Nanobody substitutions against a ribosome-associated protein from Clostridia

The target is a ribosome-associated protein from Clostridia, possibly one domain of it, and the binder is a nanobody. Residues in both are numbered sequentially along the chain shown.

Target sequence: MPSKNVPITTPSIRLDQFLKWAGIAATGGQAKEMIAGGLVRVNGQTEKRRSHPIGPGDEVEIKGDSYKLTAAPVD
Starting nanobody, the first working design: QVQLVESGGGLVQVGGSLRLSCVVSGSISGPGVMGWYRQAPGKRREMVADIMVIGIANYAGSVKGRFTISRDNAKKTSYLQMNNVKPEDTGVYYCRLLFGDRYWGQGTQVTVSS

Modelled complex:
């Protein structure tokens, strides 16, 4: 699979906020259900905490799609 | 419930341009990550491009600089502008939506001729 990069402008983002921000989930509740249901991996490991922070260098996998978070250029 | 309908496929000459469209419809259609994948005969389906609801796009290396993905959130539509097409771009192009789960369109054929 080609690399899928997601630049973020903050040092971190909550996992549930990432799913909503990307549009993978419409609501916090949907994001919570996906995460608690084991559908999301962070750096190759299933993550079940919706509040788990992710940031530049982390990789999030959802339903076989992987996204690498990167630091957006400041300025 | 969720339907993805591709259009715009067809025959295009090497070096030419073609624009694909995908309309997402249904009562539960959310914003989603919209994408385009392609499959040539005898090969695996591969990602071409995708775009998040906020407009962040990613491209396969083989199409970067030649193809552009965009979206119109009000129309629930994604577009793939294919410029400077090559013979290796021939294949069936599938629209894909990631929203809670993965949803696929039926595919549209693109054939690049010399």

All structures and binding effects here were worked out in silico, from how a model rates the interface; nothing was measured.

Explain how R102I, in CDR3 of the binder, changes binding to the target.
Prediction: It boosts binding, and I102 joins the working design. R102 hydrogen-bonds through its side chain to the backbone of the target's K63, packs against K63 and forms a salt bridge with the target's D65. I102 keeps only the packing on K63, and the neighbouring L98 loses its contact with D65. The lost contacts would suggest the opposite result; one possible inference is that an uncharged side chain sits more easily beside the positive K63 than arginine does.

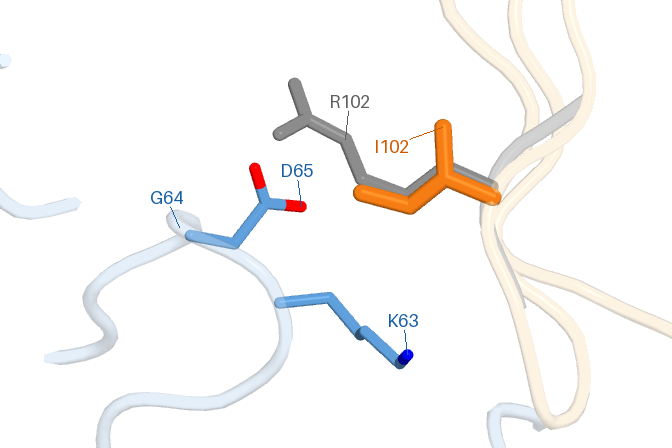
Close-up of R102I, with the old side chain in gray, the new one in orange and the target's K63, G64 and D65 in blue. Dashes in these pictures mark polar contacts in a single prediction; some don't hold up in repeat predictions, and the text doesn't count them.

Does L98I, also in CDR3, improve binding to the target?
Prediction: No, it makes binding much worse, so L98 stays. In the working design L98 packs against the target's I24 and K63. For the mutant, the model finds no placement it trusts, so no new contacts can be read. Both side chains are greasy and equal in size, which suggests that shape matters here: isoleucine branches closer to the backbone than leucine.

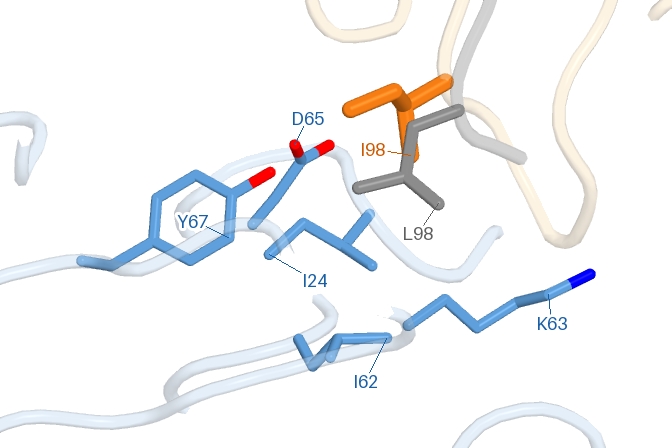
Close-up of L98I with the target's I24, I62, K63, D65 and Y67.

Does G32Y, in CDR1, confer improved recognition of the target?
Prediction: No, recognition worsens greatly, and G32 is kept. This glycine shares a backbone-to-backbone hydrogen bond with the target's G23. With tyrosine, the model no longer settles on a reliable complex. A likely reason is bulk: a large ring replaces a residue with no side chain at a point of close backbone contact.

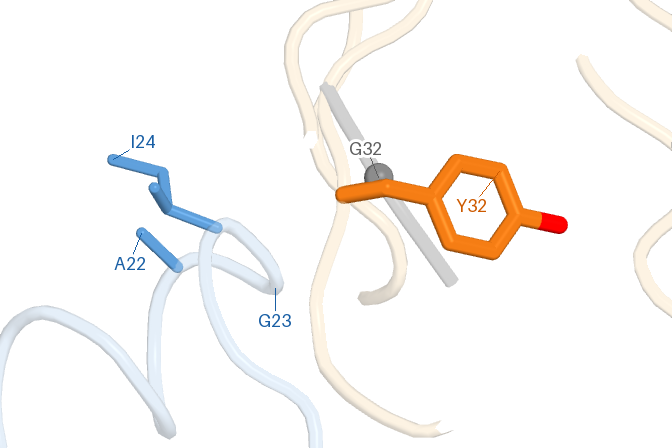
Close-up of G32Y, laid onto the earlier design's pose, with the target's A22, G23 and I24.

Assuming the R96V mutant were built, would it beat the working design at binding the target?
Prediction: Probably not; it would fall far short, and R96 remains. This CDR3 arginine forms a salt bridge with the target's D65, though it also lies near the target's K4, which carries the same positive charge. The mutant gets no dependable pose. Valine has no charge to offer D65, and that loss probably outweighs any relief from K4.

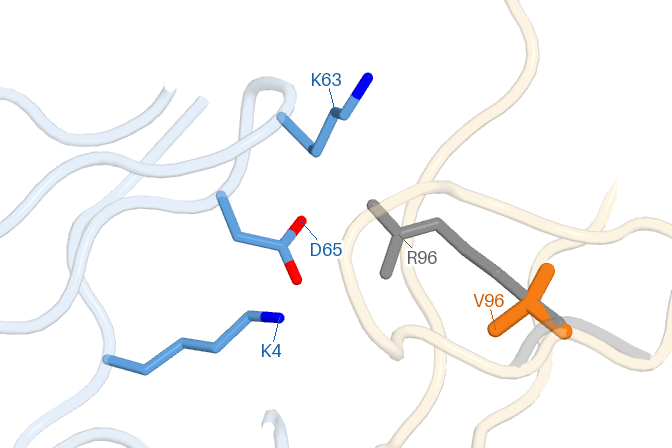
Close-up of R96V, laid onto the earlier design's pose, with the target's K4, K63 and D65.

Could you kindly advise me whether S29H, in CDR1, weakens or strengthens the grip of this binder on the target?
Prediction: Strengthens it, and H29 enters the working design. S29 has no lasting contact with the target, and H29 does little more than graze the target's A26. So slight a touch does not explain the gain, and the cause is left open.

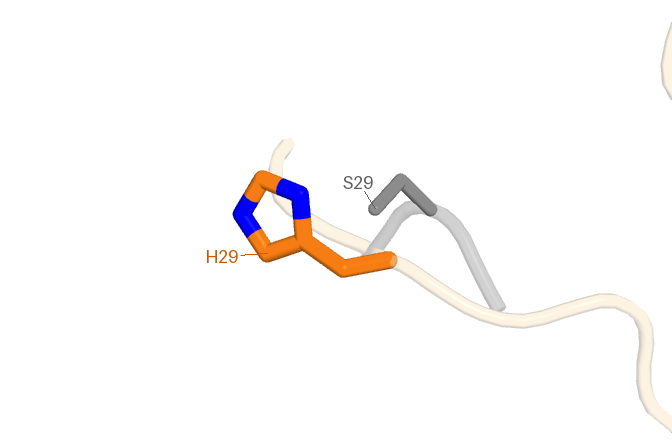
Close-up of S29H; no target residue is close enough to be drawn.

Explain how the triple substitution D50A, N58D and F99D changes binding to the target.
Prediction: It erodes binding severely, and none of the three is kept. In CDR2, D50 packs on the target's K4 and forms a salt bridge with it, despite lying near the like-charged D65, while N58 packs on K4 and hydrogen-bonds through its side chain to the backbone of the target's N5. In CDR3, F99 packs on the target's I24, A25, A26 and Q30. The mutant has no pose the model can vouch for. Losing the acid opposite K4 and placing a charge where an aromatic ring lay could both hurt, but the trio cannot be untangled.

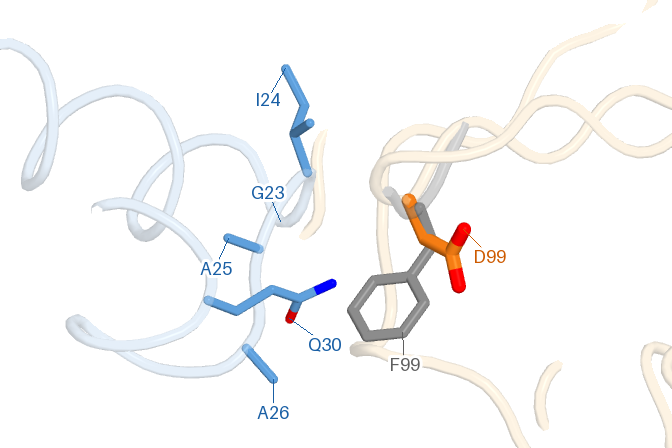
Close-up of F99D, laid onto the earlier design's pose, with the target's G23, I24, A25, A26 and Q30.

Does N58T alone improve binding to the target?
Prediction: No, it makes binding worse, and N58 stays. T58 still packs on the target's K4, but the side-chain hydrogen bond to the backbone of N5 is gone, and the binder's framework residue M47 also loses its packing on K4. The likely reason is that threonine, shorter and without an amide, does not replace asparagine's hydrogen bond.

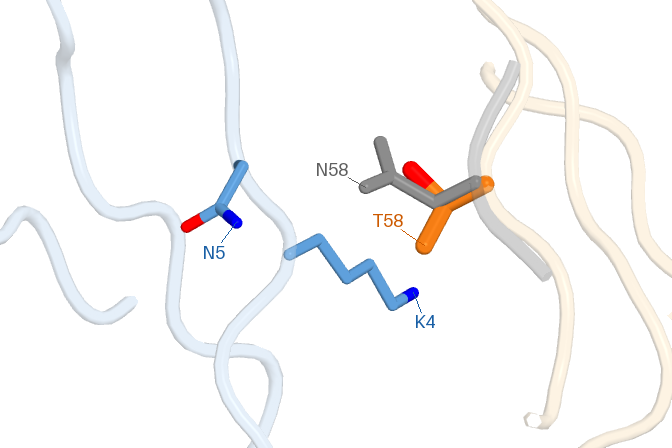
Close-up of N58T with the target's K4 and N5.

Does the combination of V33P, R96Y and D101Y confer improved recognition of the target?
Prediction: No, recognition worsens greatly, and all three are dropped. V33, in CDR1, packs on the target's A22 and I24; in CDR3, R96 pairs with D65 and D101 forms a salt bridge with the target's K63. The model offers no trustworthy pose for the mutant. Two charged partners are removed at once, a plausible cause, though the proline may contribute too.

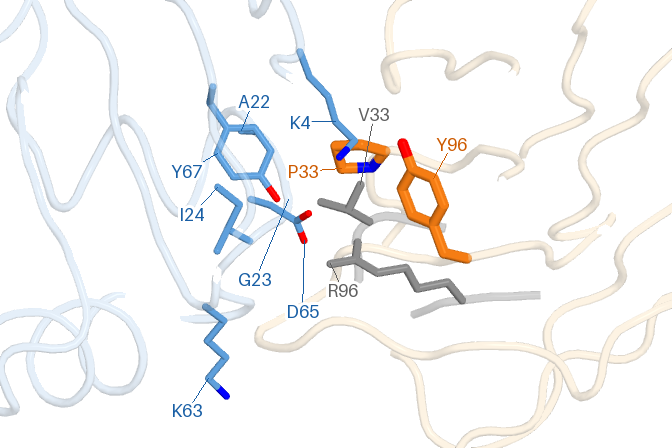
Close-up of V33P and R96Y with the target's K4, A22, G23, I24, K63, D65 and Y67.

Assuming the I54Y mutant were built, would it beat the working design at binding the target?
Prediction: Probably not; they'd be about even, so I54 is retained for now. This CDR2 residue packs on the target's W21, and so does Y54. An aromatic ring and an aliphatic chain seem to serve equally well against tryptophan's broad surface.

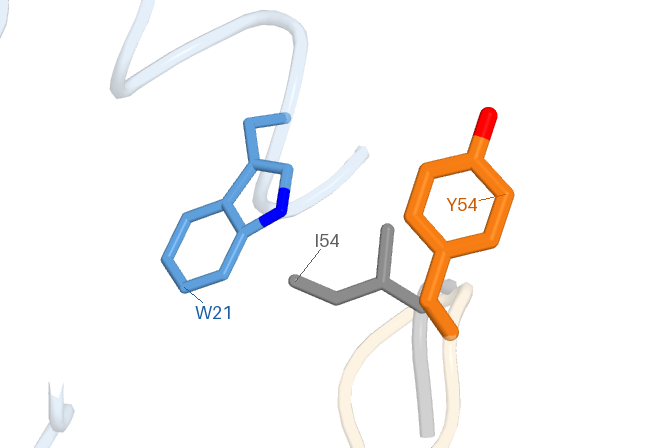
Close-up of I54Y with the target's W21.

Could you kindly advise me whether R96N weakens or strengthens the grip of this binder on the target?
Prediction: Weakens it, and by a wide margin; R96 stays. Asparagine is polar, as arginine is, yet again no convincing pose emerges. Since neither valine nor asparagine can form the salt bridge with D65, the positive charge itself looks like the feature that counts.

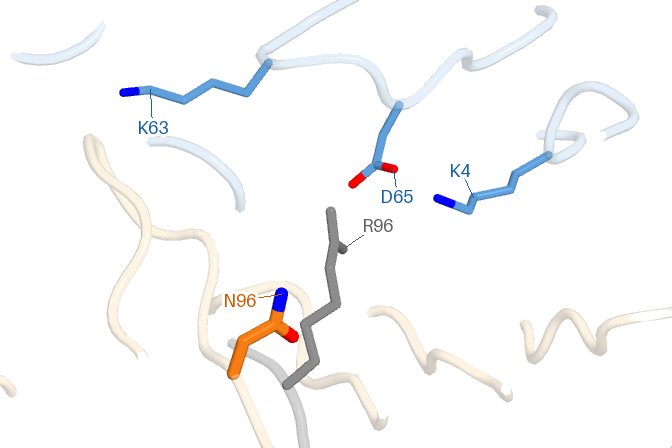
Close-up of R96N with the target's K4, K63 and D65.

Explain how V53A, I54Y and F99V together change binding to the target.
Prediction: They boost binding, and all three enter the working design. In CDR2, A53 keeps the backbone-to-backbone hydrogen bond with the target's A22 but gives up V53's packing on G23, and Y54 still packs on W21. In CDR3, V99 touches only A26, where F99 also reached I24, A25 and Q30. Elsewhere, G32 loses its hydrogen bond with G23, V33 its packing on A22, and M52 its packing on the target's F18. Fewer contacts do not explain a gain. I54Y alone was neutral, so the benefit may lie in the other two or in the combination.

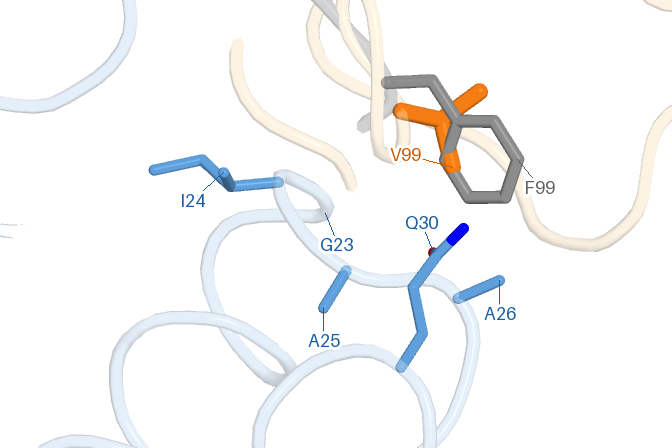
Close-up of F99V with the target's G23, I24, A25, A26 and Q30.

Does A53Y improve binding to the target?
Prediction: No, it makes binding worse, and A53 stays. The backbone hydrogen bond with A22 disappears, and Y53 merely brushes W21 and A22. V33 also loses its packing on I24. The large ring probably needs more room than this spot allows.

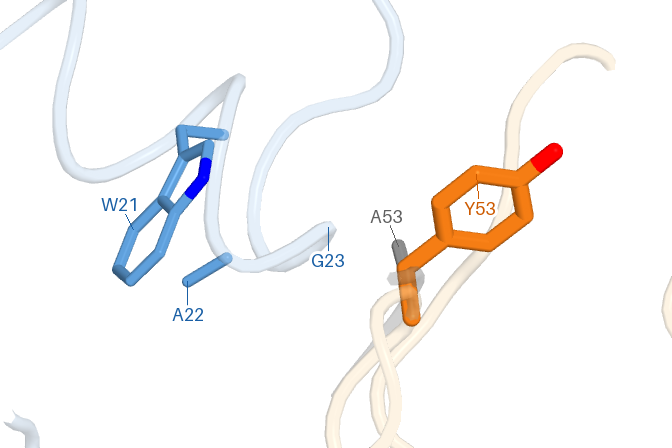
Close-up of A53Y with the target's W21, A22 and G23.

Does V33I confer improved recognition of the target?
Prediction: No, recognition worsens greatly, and V33 is kept. I33 still packs on I24 and even adds the target's Y67, but A53 loses its backbone hydrogen bond with A22. It may be that one extra carbon is enough to disturb a tight fit.

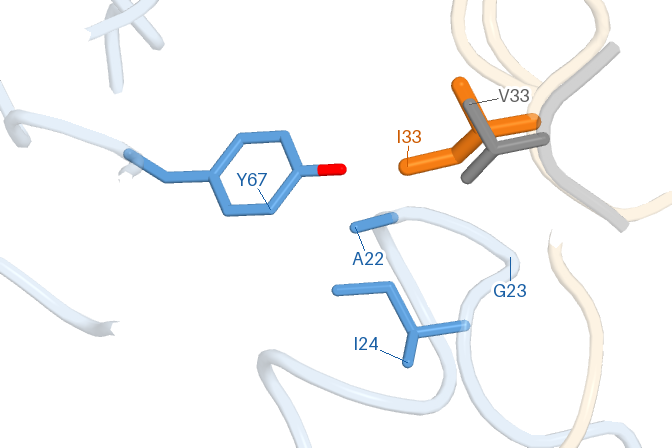
Close-up of V33I with the target's A22, G23, I24 and Y67.

Assuming the D50E, I56Y and G100Y mutant were built, would it beat the working design at binding the target?
Prediction: Probably not; it would fall short, and none is kept. E50 repeats every contact of D50, including the salt bridge with K4. Y56, in CDR2, keeps I56's packing on the target's P7 but loses W21. Y100, in CDR3, keeps glycine's backbone-to-backbone hydrogen bond with I24, packs on Q30 and M34, and adds a backbone hydrogen bond to K63. V33 gains G23, Y37 a hydrogen bond to K4, and Y54 packing on A22, while L98 loses K63. The added contacts do not explain the poorer result, and no one substitution can be singled out.

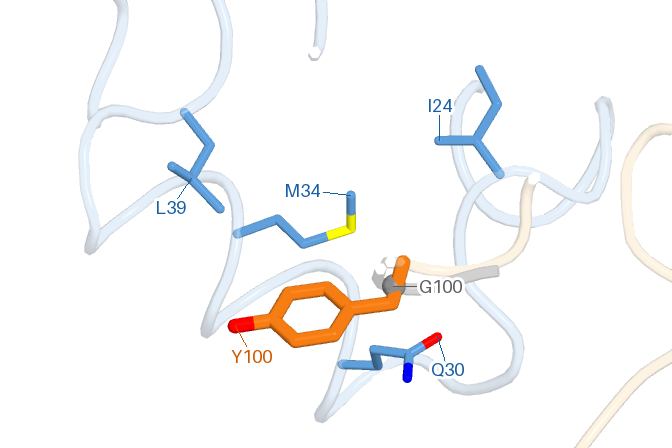
Close-up of G100Y with the target's I24, Q30, M34 and L39.

Could you kindly advise me whether Y54L, I56N and D101T together weaken or strengthen the grip of this binder on the target?
Prediction: They weaken it greatly, and all three are dropped. Y54 packs on W21, I56 on P7 and W21, and D101 pairs with K63. No pose for the mutant earns the model's confidence. Asparagine is a poor match for a greasy patch and threonine cannot pair with a lysine's charge, so either may be at fault.

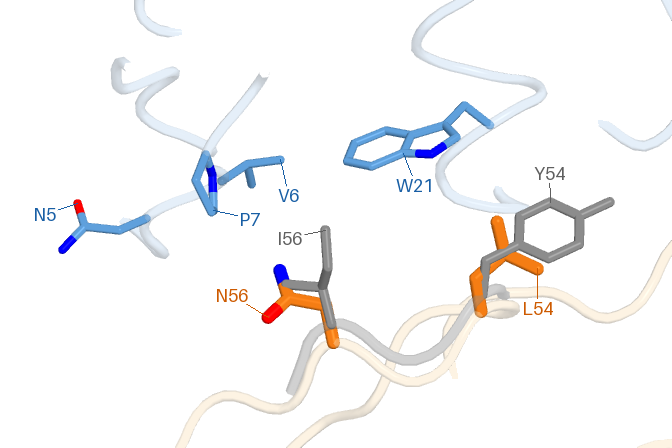
Close-up of I56N and Y54L with the target's N5, V6, P7 and W21.

Explain how G100L changes binding to the target.
Prediction: It erodes binding severely, and G100 stays. L100 keeps the backbone hydrogen bond with I24 and packs on A25, Q30 and M34. G32 regains its bond with G23, V33 its packing on A22 and M52 its packing on F18; only V99's contact with A26 is lost. The contact list looks richer, so it does not explain the drop; a strained fit around the added side chain is one possibility.

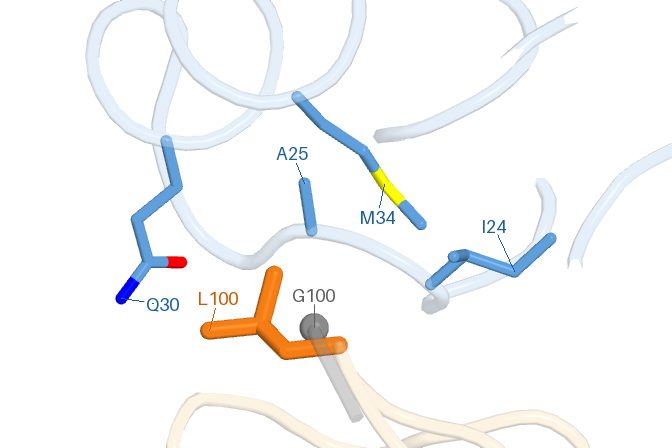
Close-up of G100L with the target's I24, A25, Q30 and M34.

Does P31L, in CDR1, improve binding to the target?
Prediction: Yes, and L31 joins the working design. Neither proline nor leucine has a lasting contact with the target, but the adjacent G32 regains its backbone hydrogen bond with G23. Leucine lacks proline's rigid ring, so a freer loop may be what helps.

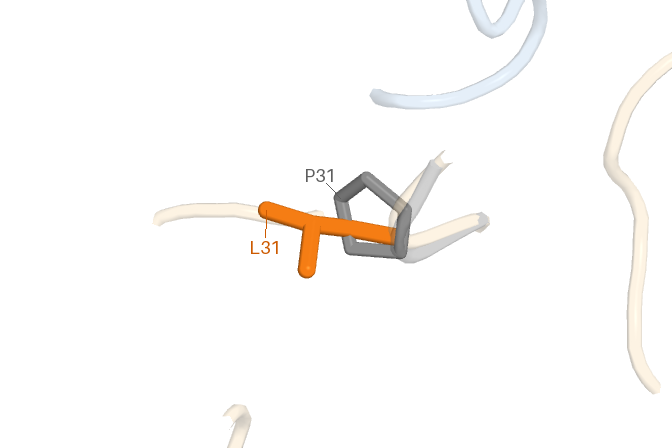
Close-up of P31L; no target residue is close enough to be drawn.

The best design overall is therefore the one carrying S29H, P31L, V53A, I54Y, F99V and R102I, and it is predicted to bind far better than the start.

Final sequence: QVQLVESGGGLVQVGGSLRLSCVVSGSIHGLGVMGWYRQAPGKRREMVADIMAYGIANYAGSVKGRFTISRDNAKKTSYLQMNNVKPEDTGVYYCRLLVGDIYWGQGTQVTVSS

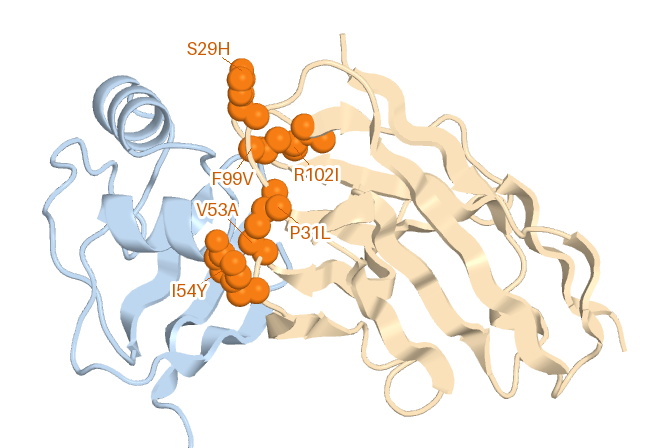
The whole final complex, with the target in pale blue, the binder in pale orange and the side chains that differ from the start as orange spheres.

What does this target want from a binder? The predictions favor charges placed opposite its own. R96 should stay positive to face D65, since every replacement tried there came with a heavy loss. Acids at D50 and D101 suit K4 and K63, though those positions were changed only in combinations. N58 should keep the side chain that bonds to the backbone of N5.

The predictions also favor close greasy contacts of exact shape: leucine at 98 and valine at 33, where isoleucine does badly in both places. A greasy residue at 56 suits P7 and W21, though again only combinations tested it. Position 54 accepts isoleucine or tyrosine against W21, and isoleucine is preferred to arginine at 102, beside K63.

Where backbones meet, small residues are favored: glycine at 32 and 100, and alanine rather than tyrosine at 53. Bulk there is best avoided, even when it adds contacts. Valine at 99 arrived in a favorable trio, so its own share is unknown. Lastly, positions 29 and 31 show that residues with little or no direct contact can still matter, so a contact count alone is a poor guide.